# Side-chain swaps in a nanobody against a ComGF family competence protein

A histidine at the start of a strand, just past a loop carrying an aspartate and another histidine, was the landmark of this site on a ComGF family competence protein from Bacillus.

Target sequence: MVYMFIAGTAVSMFHLFLSPAVNEDDIRPEEWTITAEQMLKECKEAEDIKVKNNGRVLELKNSLGDAVRYEPYRTLIRKRVNSKGHMPMLQHVKRVKFRLEDHHVIFDVIGLNGKKYRAAFPIYHSG

Starting nanobody: EVQLVESGGGVVQPGGSLRLSCVASRILDITMVIAWYRQTPGNQRDWLATISGLGVTAYADSVKGRFTVSRDNAKNTVYLQMNSLRPEDTALYYCRDVFDGYWGQGTLVTVSS

Folding the sequences together gives this model.
Amino acid sequence: MVYMFIAGTAVSMFHLFLSPAVNEDDIRPEEWTITAEQMLKECKEAEDIKVKNNGRVLELKNSLGDAVRYEPYRTLIRKRVNSKGHMPMLQHVKRVKFRLEDHHVIFDVIGLNGKKYRAAFPIYHSG
Amino acid sequence: EVQLVESGGGVVQPGGSLRLSCVASRILDITMVIAWYRQTPGNQRDWLATISGLGVTAYADSVKGRFTVSRDNAKNTVYLQMNSLRPEDTALYYCRDVFDGYWGQGTLVTVSS
């Protein structure tokens, strides 16, 4: 039985859906989209962008001078700022590859189930 | 390997508009990301705009609000609509697939009174 609270602010704050149990090894499309959009914004505004660790790490310097790092950790990609913190960005990741090509960062991911995802982010500050 | 052919360049007055076309050698699919660039003599190519296979767009600050990139997969074509053109937009314009493309001959846009 699906039950929804329909009352002003409460409706806007709470959604109650009965969903199938999430037990897939797939990267969720909405998580992919959110992660790619965040990286797009970071890359657009970055003062410096580097790819490290044989393509496994993306490091950029944001407009505040912080070193922002996207890196694999177990089966996820996490974001760290100034070598601190743990912000999971994407789950169910088997492999990640970053490349710098021709005014873009290329972001390739293979999920735990073998599905492939690709994105490209324009950059302003590399040649 | 994807080859893209640019067209639609020409001479236009300041404040005018022009639409460039980029026709691909194979059917555009969801995996292709197409970007527009321009180049003036003696300078490197400047990135202008990118459109993903899902229609997500990004623009360089110099053209945001004036240029619009779009794609028509049925016609195998990506467009660059250029409005409010300025003399500094005079350049050779190129499109390419970000992942696997190479540079074509480009199409010349001249903005002059």

That histidine, target H104, began with hydrogen bonds to binder Y37 and T50, and with binder V98 resting against it. Numbering is sequential along each chain and follows no antibody scheme. Nothing here was measured: structures and binding outcomes alike are computed predictions. Each variant was made from the best design so far, called the reference, and compared with it.

## R96→K/F99→E

The predicted outcome of R96→K/F99→E was a loss of binding. In the starting CDR3, R96 formed a salt bridge with target D102, while F99 lay on a strand patch made of target I106, R118, A119 and A120. The variant could not be placed with confidence. Lysine kept the positive charge, whereas glutamate brought a charge to a largely nonpolar surface, but either swap could have contributed.

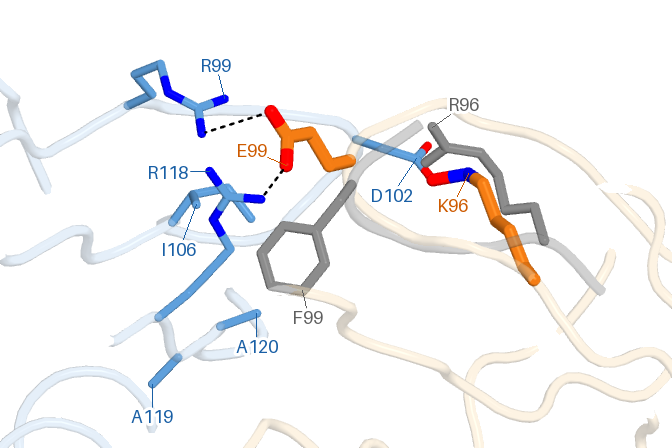
R96→K/F99→E near target D102, I106 and R118, with old side chains gray, new ones orange and target residues blue. Each close-up shows one of several predicted models, with close polar atoms joined by dashes; a bond that most other predictions lack is treated as absent in the text.

## V33→E/F99→I

V33→E/F99→I seemed unfavorable to modelled binding. Binder V33, in CDR1, had no steady contact to lose, while F99 covered the strand patch. Isoleucine is also hydrophobic, but it branches next to the backbone and fills space differently. No reliable pose emerged, and the effect of that shape could not be separated from that of the new glutamate.

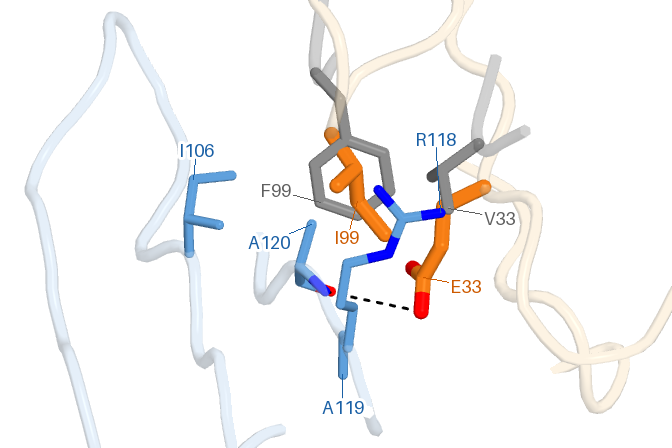
V33→E/F99→I beside target I106, R118, A119 and A120.

## F99→D

F99→D was predicted to be detrimental to binding. The ring's packing on the strand patch gave way to an uncertain pose. An acid near target R118 might look attractive, but a short carboxylate is costly to strip of water and probably could not replace the ring against target I106 and the alanines.

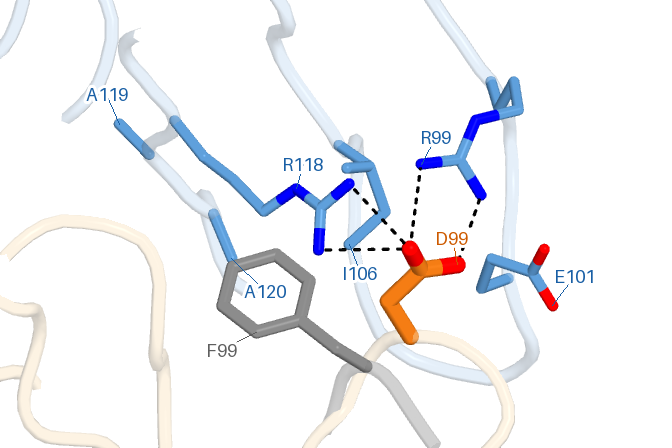
F99→D with target R99, E101, I106 and R118 to A120.

## T50→V/V98→S

The computed effect of T50→V/V98→S was reduced target engagement. Both binder residues had met target H104, T50 from CDR2 through a hydrogen bond and V98 from CDR3 through packing. The swaps removed the hydroxyl from the first and made the second small and polar. With no dependable pose, neither could be blamed individually.

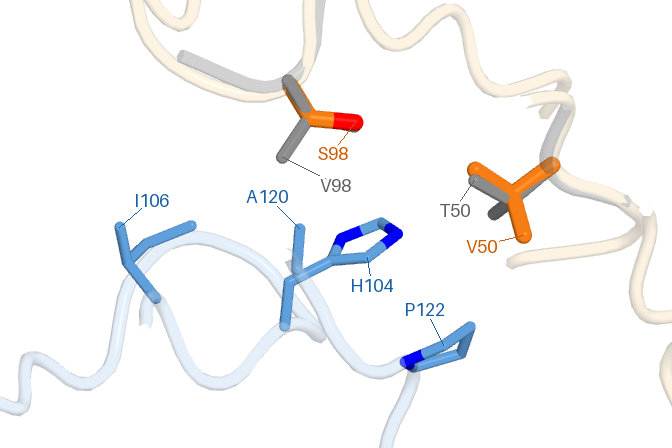
T50→V/V98→S laid onto the reference pose, with target H104, I106, A120 and P122.

## R96→Q

Predicted binding deteriorated after R96→Q. The binder's arginine had both leaned on target D102 and paired with its charge. Glutamine can donate hydrogen bonds but is neutral, so the missing salt bridge is a plausible cause, although the variant's position on the target was unresolved.

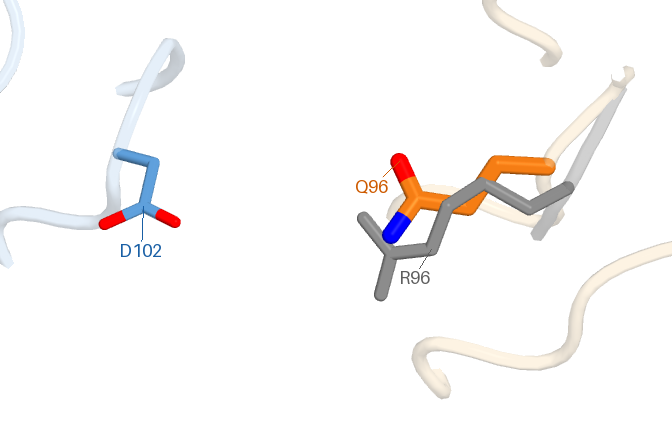
R96→Q next to target D102.

## V98→N

V98→N resulted in a predicted loss of binding. Valine had offered a compact nonpolar surface to target H104, and the asparagine variant found no convincing pose. This single swap suggested that a polar amide was a poor substitute for that packing. The starting nanobody remained the reference.

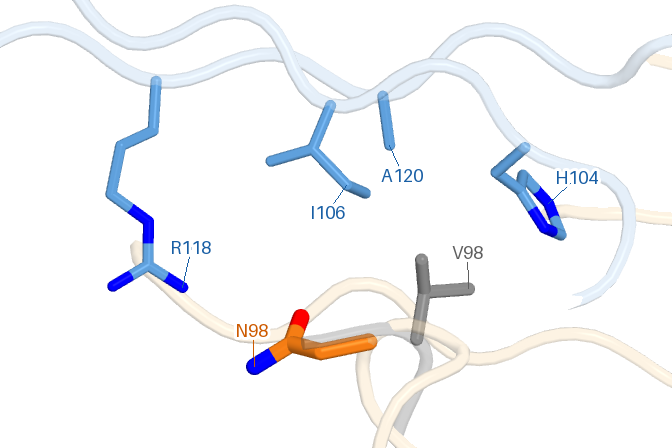
V98→N laid onto the reference pose, with target H104, I106, R118 and A120.

## F99→L

Placed in the reference, F99→L appeared highly favorable to predicted binding. Leucine kept the packing on target I106, R118, A119 and A120 and added a backbone hydrogen bond to R118. Its smaller, still hydrophobic side chain may have let CDR3 settle closer to the strand.

The whole pose shifted too. Binder V33 reached target A120, T50 gained packing against target H104, and Y37 traded its hydrogen bonds to target H104 and the D102 backbone for a different one to D102. Binder R96 stopped packing against that aspartate. The gain may therefore reflect the wider rearrangement as well. This variant became the reference.

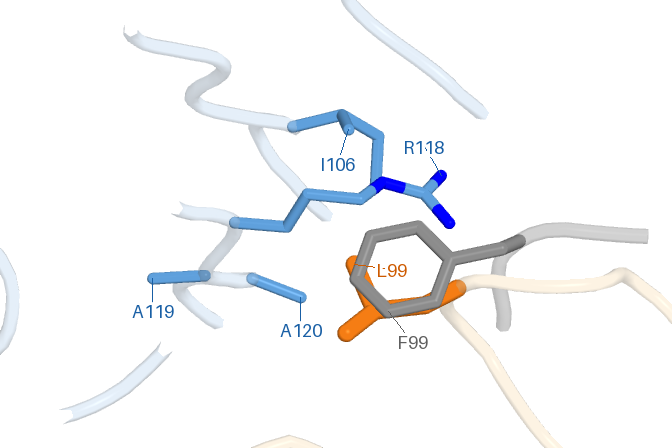
F99→L against target I106, R118, A119 and A120.

## Y59→V

Y59→V was predicted to be beneficial for binding. This CDR2 position made a backbone hydrogen bond to target Y124 both before and after, so the bond did not need the binder's aromatic ring. The contacts did not explain the gain. V59 was carried forward alongside L99.

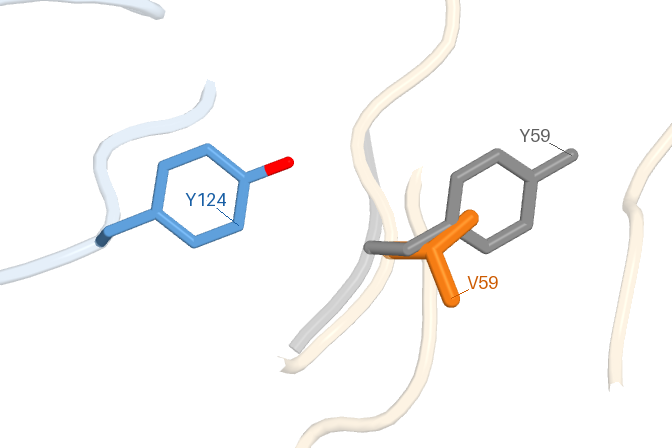
Y59→V beside target Y124.

## L99→W

Modelled target engagement was greatly reduced by L99→W. Leucine had combined packing on the strand patch with the backbone bond to target R118, whereas tryptophan yielded no trustworthy pose. Given that phenylalanine had also fared worse than leucine, a bulky aromatic group was probably hard to accommodate here.

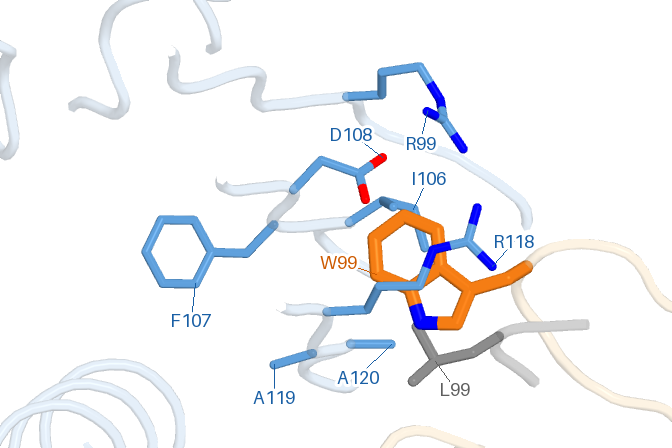
L99→W with target R99, I106 to D108 and R118 to A120.

## A58→D/L99→F

Computed binding deteriorated sharply after A58→D/L99→F. Binder A58, in CDR2, had nestled against target K44, P122 and Y124, where aspartate would add both bulk and charge. The other swap restored the ring whose replacement had helped so much on the strand patch. Both were plausible liabilities, and the pose was too uncertain to say more.

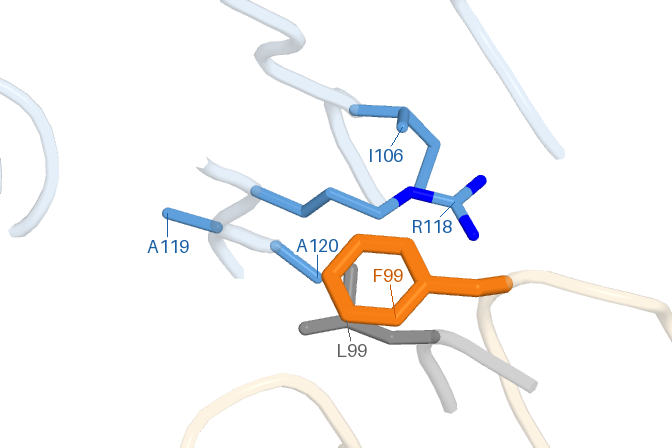
The L99→F swap of this variant, with target I106 and R118 to A120.

## V33→T/L99→D

The predicted outcome of V33→T/L99→D was a large loss of binding. Binder V33 and L99 had both touched target A120, with leucine covering the rest of the patch too. Both swaps made this region more polar, and no clear binding pose remained. Aspartate's earlier showing made it the likelier culprit, but the threonine was never tested alone.

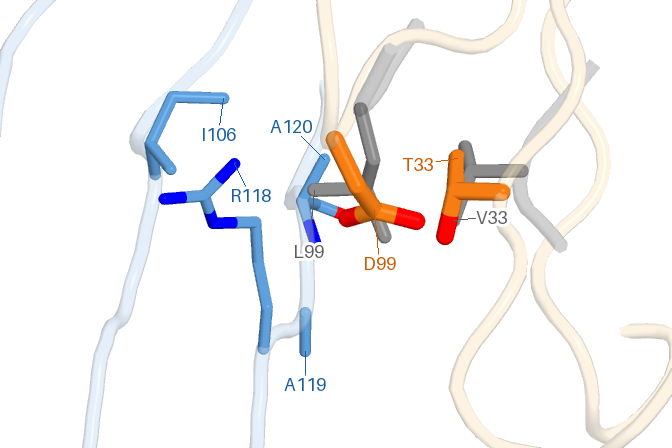
V33→T/L99→D near target I106, R118, A119 and A120.

## L54→R/V56→S

L54→R/V56→S seemed favorable to modelled binding. These CDR2 residues faced the helical part of the site. L54 had touched target E37, and the longer arginine lay against T33 as well, without a salt bridge to the glutamate. Serine preserved valine's contact with target L40 and added a hydrogen bond to target K44.

Polar side chains plausibly suited this partly charged surface, though the credit belongs to the pair. Both swaps joined the reference.

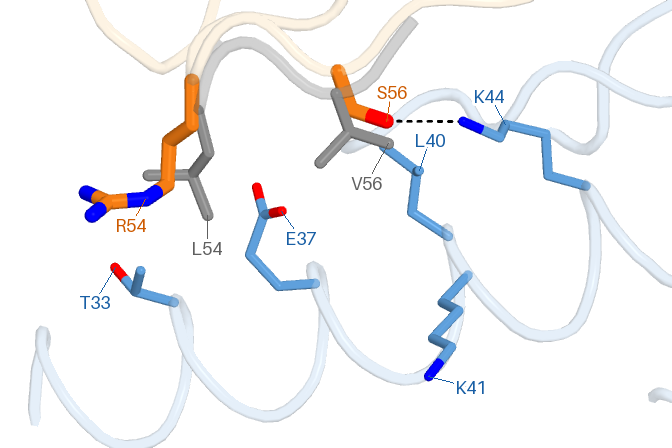
L54→R/V56→S facing target T33, E37, L40, K41 and K44.

## L99→G

L99→G was expected to be severely detrimental to binding. Glycine gave up the strand packing and the backbone bond to target R118, and only grazed target R99 and E101. Over in CDR2, binder S56 also lost its hydrogen bond to target K44. The leucine side chain had probably helped hold the backbone where it could bond.

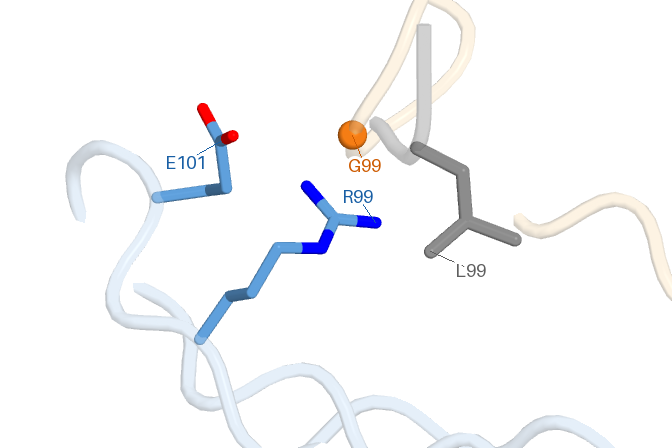
L99→G with the reference binder laid onto the new pose, near target R99 and E101.

## S56→R

The effect of S56→R was a reduction in predicted target engagement. Arginine still touched target L40 and gained a salt bridge with target E37, but the hydrogen bond to target K44 disappeared. The new ion pair apparently did not repay that loss, perhaps because a long, flexible side chain is costly to pin down.

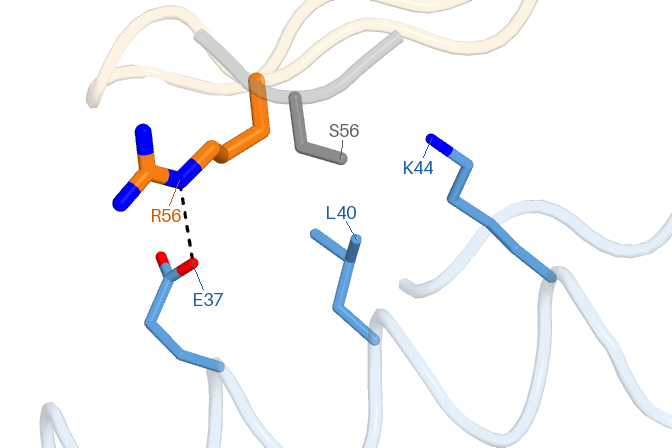
S56→R among target E37, L40 and K44.

## I30→P/L99→V

Modelled binding deteriorated after I30→P/L99→V. Binder position 30, in CDR1, made no lasting contact with either side chain. Valine kept the backbone bond to target R118 and the packing along R118 to A120, but no longer reached target I106. Its shorter reach could explain the decline, although proline might also have altered CDR1.

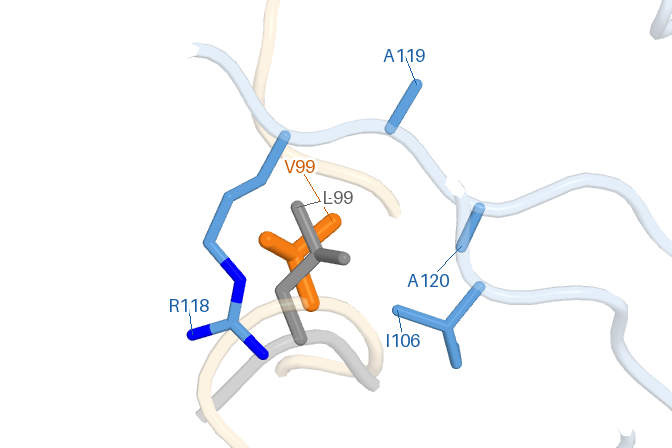
The L99→V swap of this variant, with target I106 and R118 to A120.

## L99→P

L99→P led to a computed loss of binding. Proline retained the backbone hydrogen bond to target R118 and touched R118 and A120, but left target I106 and A119 uncovered. The backbone bond thus seemed insufficient to match leucine without fuller coverage of the patch.

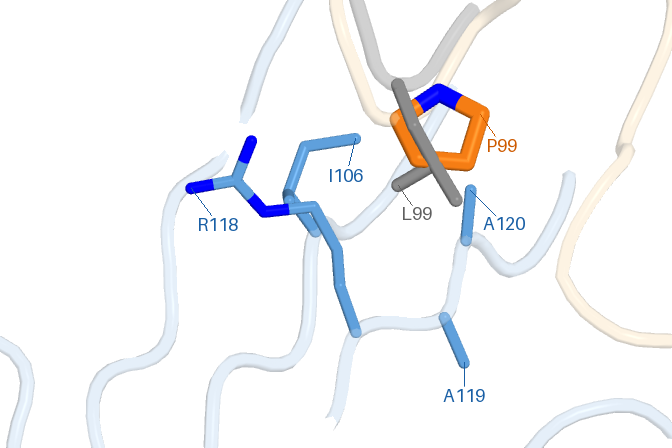
L99→P beside target I106, R118, A119 and A120.

## R54→G/A58→P

In the reference, R54→G/A58→P appeared strongly unfavorable to predicted binding. Glycine lost arginine's contacts with target T33 and E37. Proline kept alanine's contact with target P122 but exchanged K44 and Y124 for L40.

The pose moved: binder W47 slid from target H103 to P122, T50 left target P122, and S56 left target L40. Target K44 gained a salt bridge with binder D61 but also came near the like charge of binder K64. Loosening one part of CDR2 while stiffening another may have upset its fit, though neither swap was isolated.

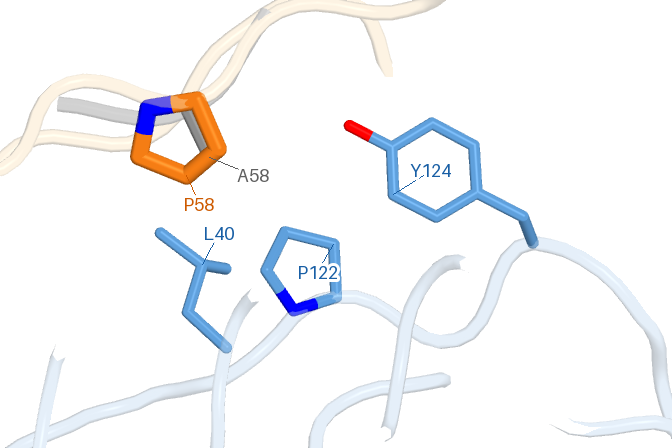
A58→P with the reference binder laid onto the new pose, near target L40, P122 and Y124.

## What this target wants from a binder

The best design overall carried L54→R/V56→S/Y59→V/F99→L. It was predicted to bind far better than the starting nanobody, and its interface was modelled with confidence.

Final sequence: EVQLVESGGGVVQPGGSLRLSCVASRILDITMVIAWYRQTPGNQRDWLATISGRGSTAVADSVKGRFTVSRDNAKNTVYLQMNSLRPEDTALYYCRDVLDGYWGQGTLVTVSS

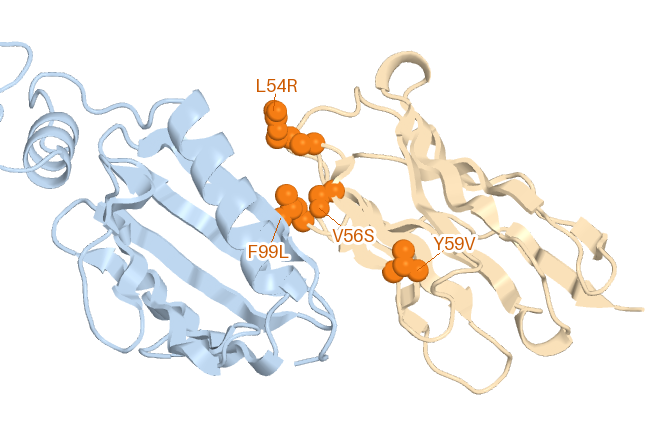
The whole final complex, with the target pale blue, the binder pale orange and the side chains of L54→R/V56→S/Y59→V/F99→L as orange spheres.

On the target's strands, the predictions favored a medium-sized aliphatic side chain at binder position 99. Leucine alone among those tried combined a reach to target I106 with a backbone bond to R118. Around it, binder V33 and V98 met target A120, and binder D100 formed a salt bridge with target R118.

Near target H104, they favored keeping a small hydroxyl side chain at binder position 50 and a nonpolar one at 98. Framework Y37 bonded to target D102, and W47 lay against target H103 and Y124, though neither was varied. Arginine was preferred to glutamine at binder position 96 in the starting pose, but was not among the final contacts.

Toward the helical surface, they favored binder R54 and S56 as a pair, with the small A58 retained against target K44, P122 and Y124. Binder T57 and V59 supplied backbone hydrogen bonds to target K44 and Y124, respectively.

The predictions argued against acids, aromatic rings, glycine or proline at binder position 99, asparagine at 98 and arginine at 56. Aspartate or proline at 58 and glycine at 54 also looked worth avoiding, although that evidence came only from paired swaps.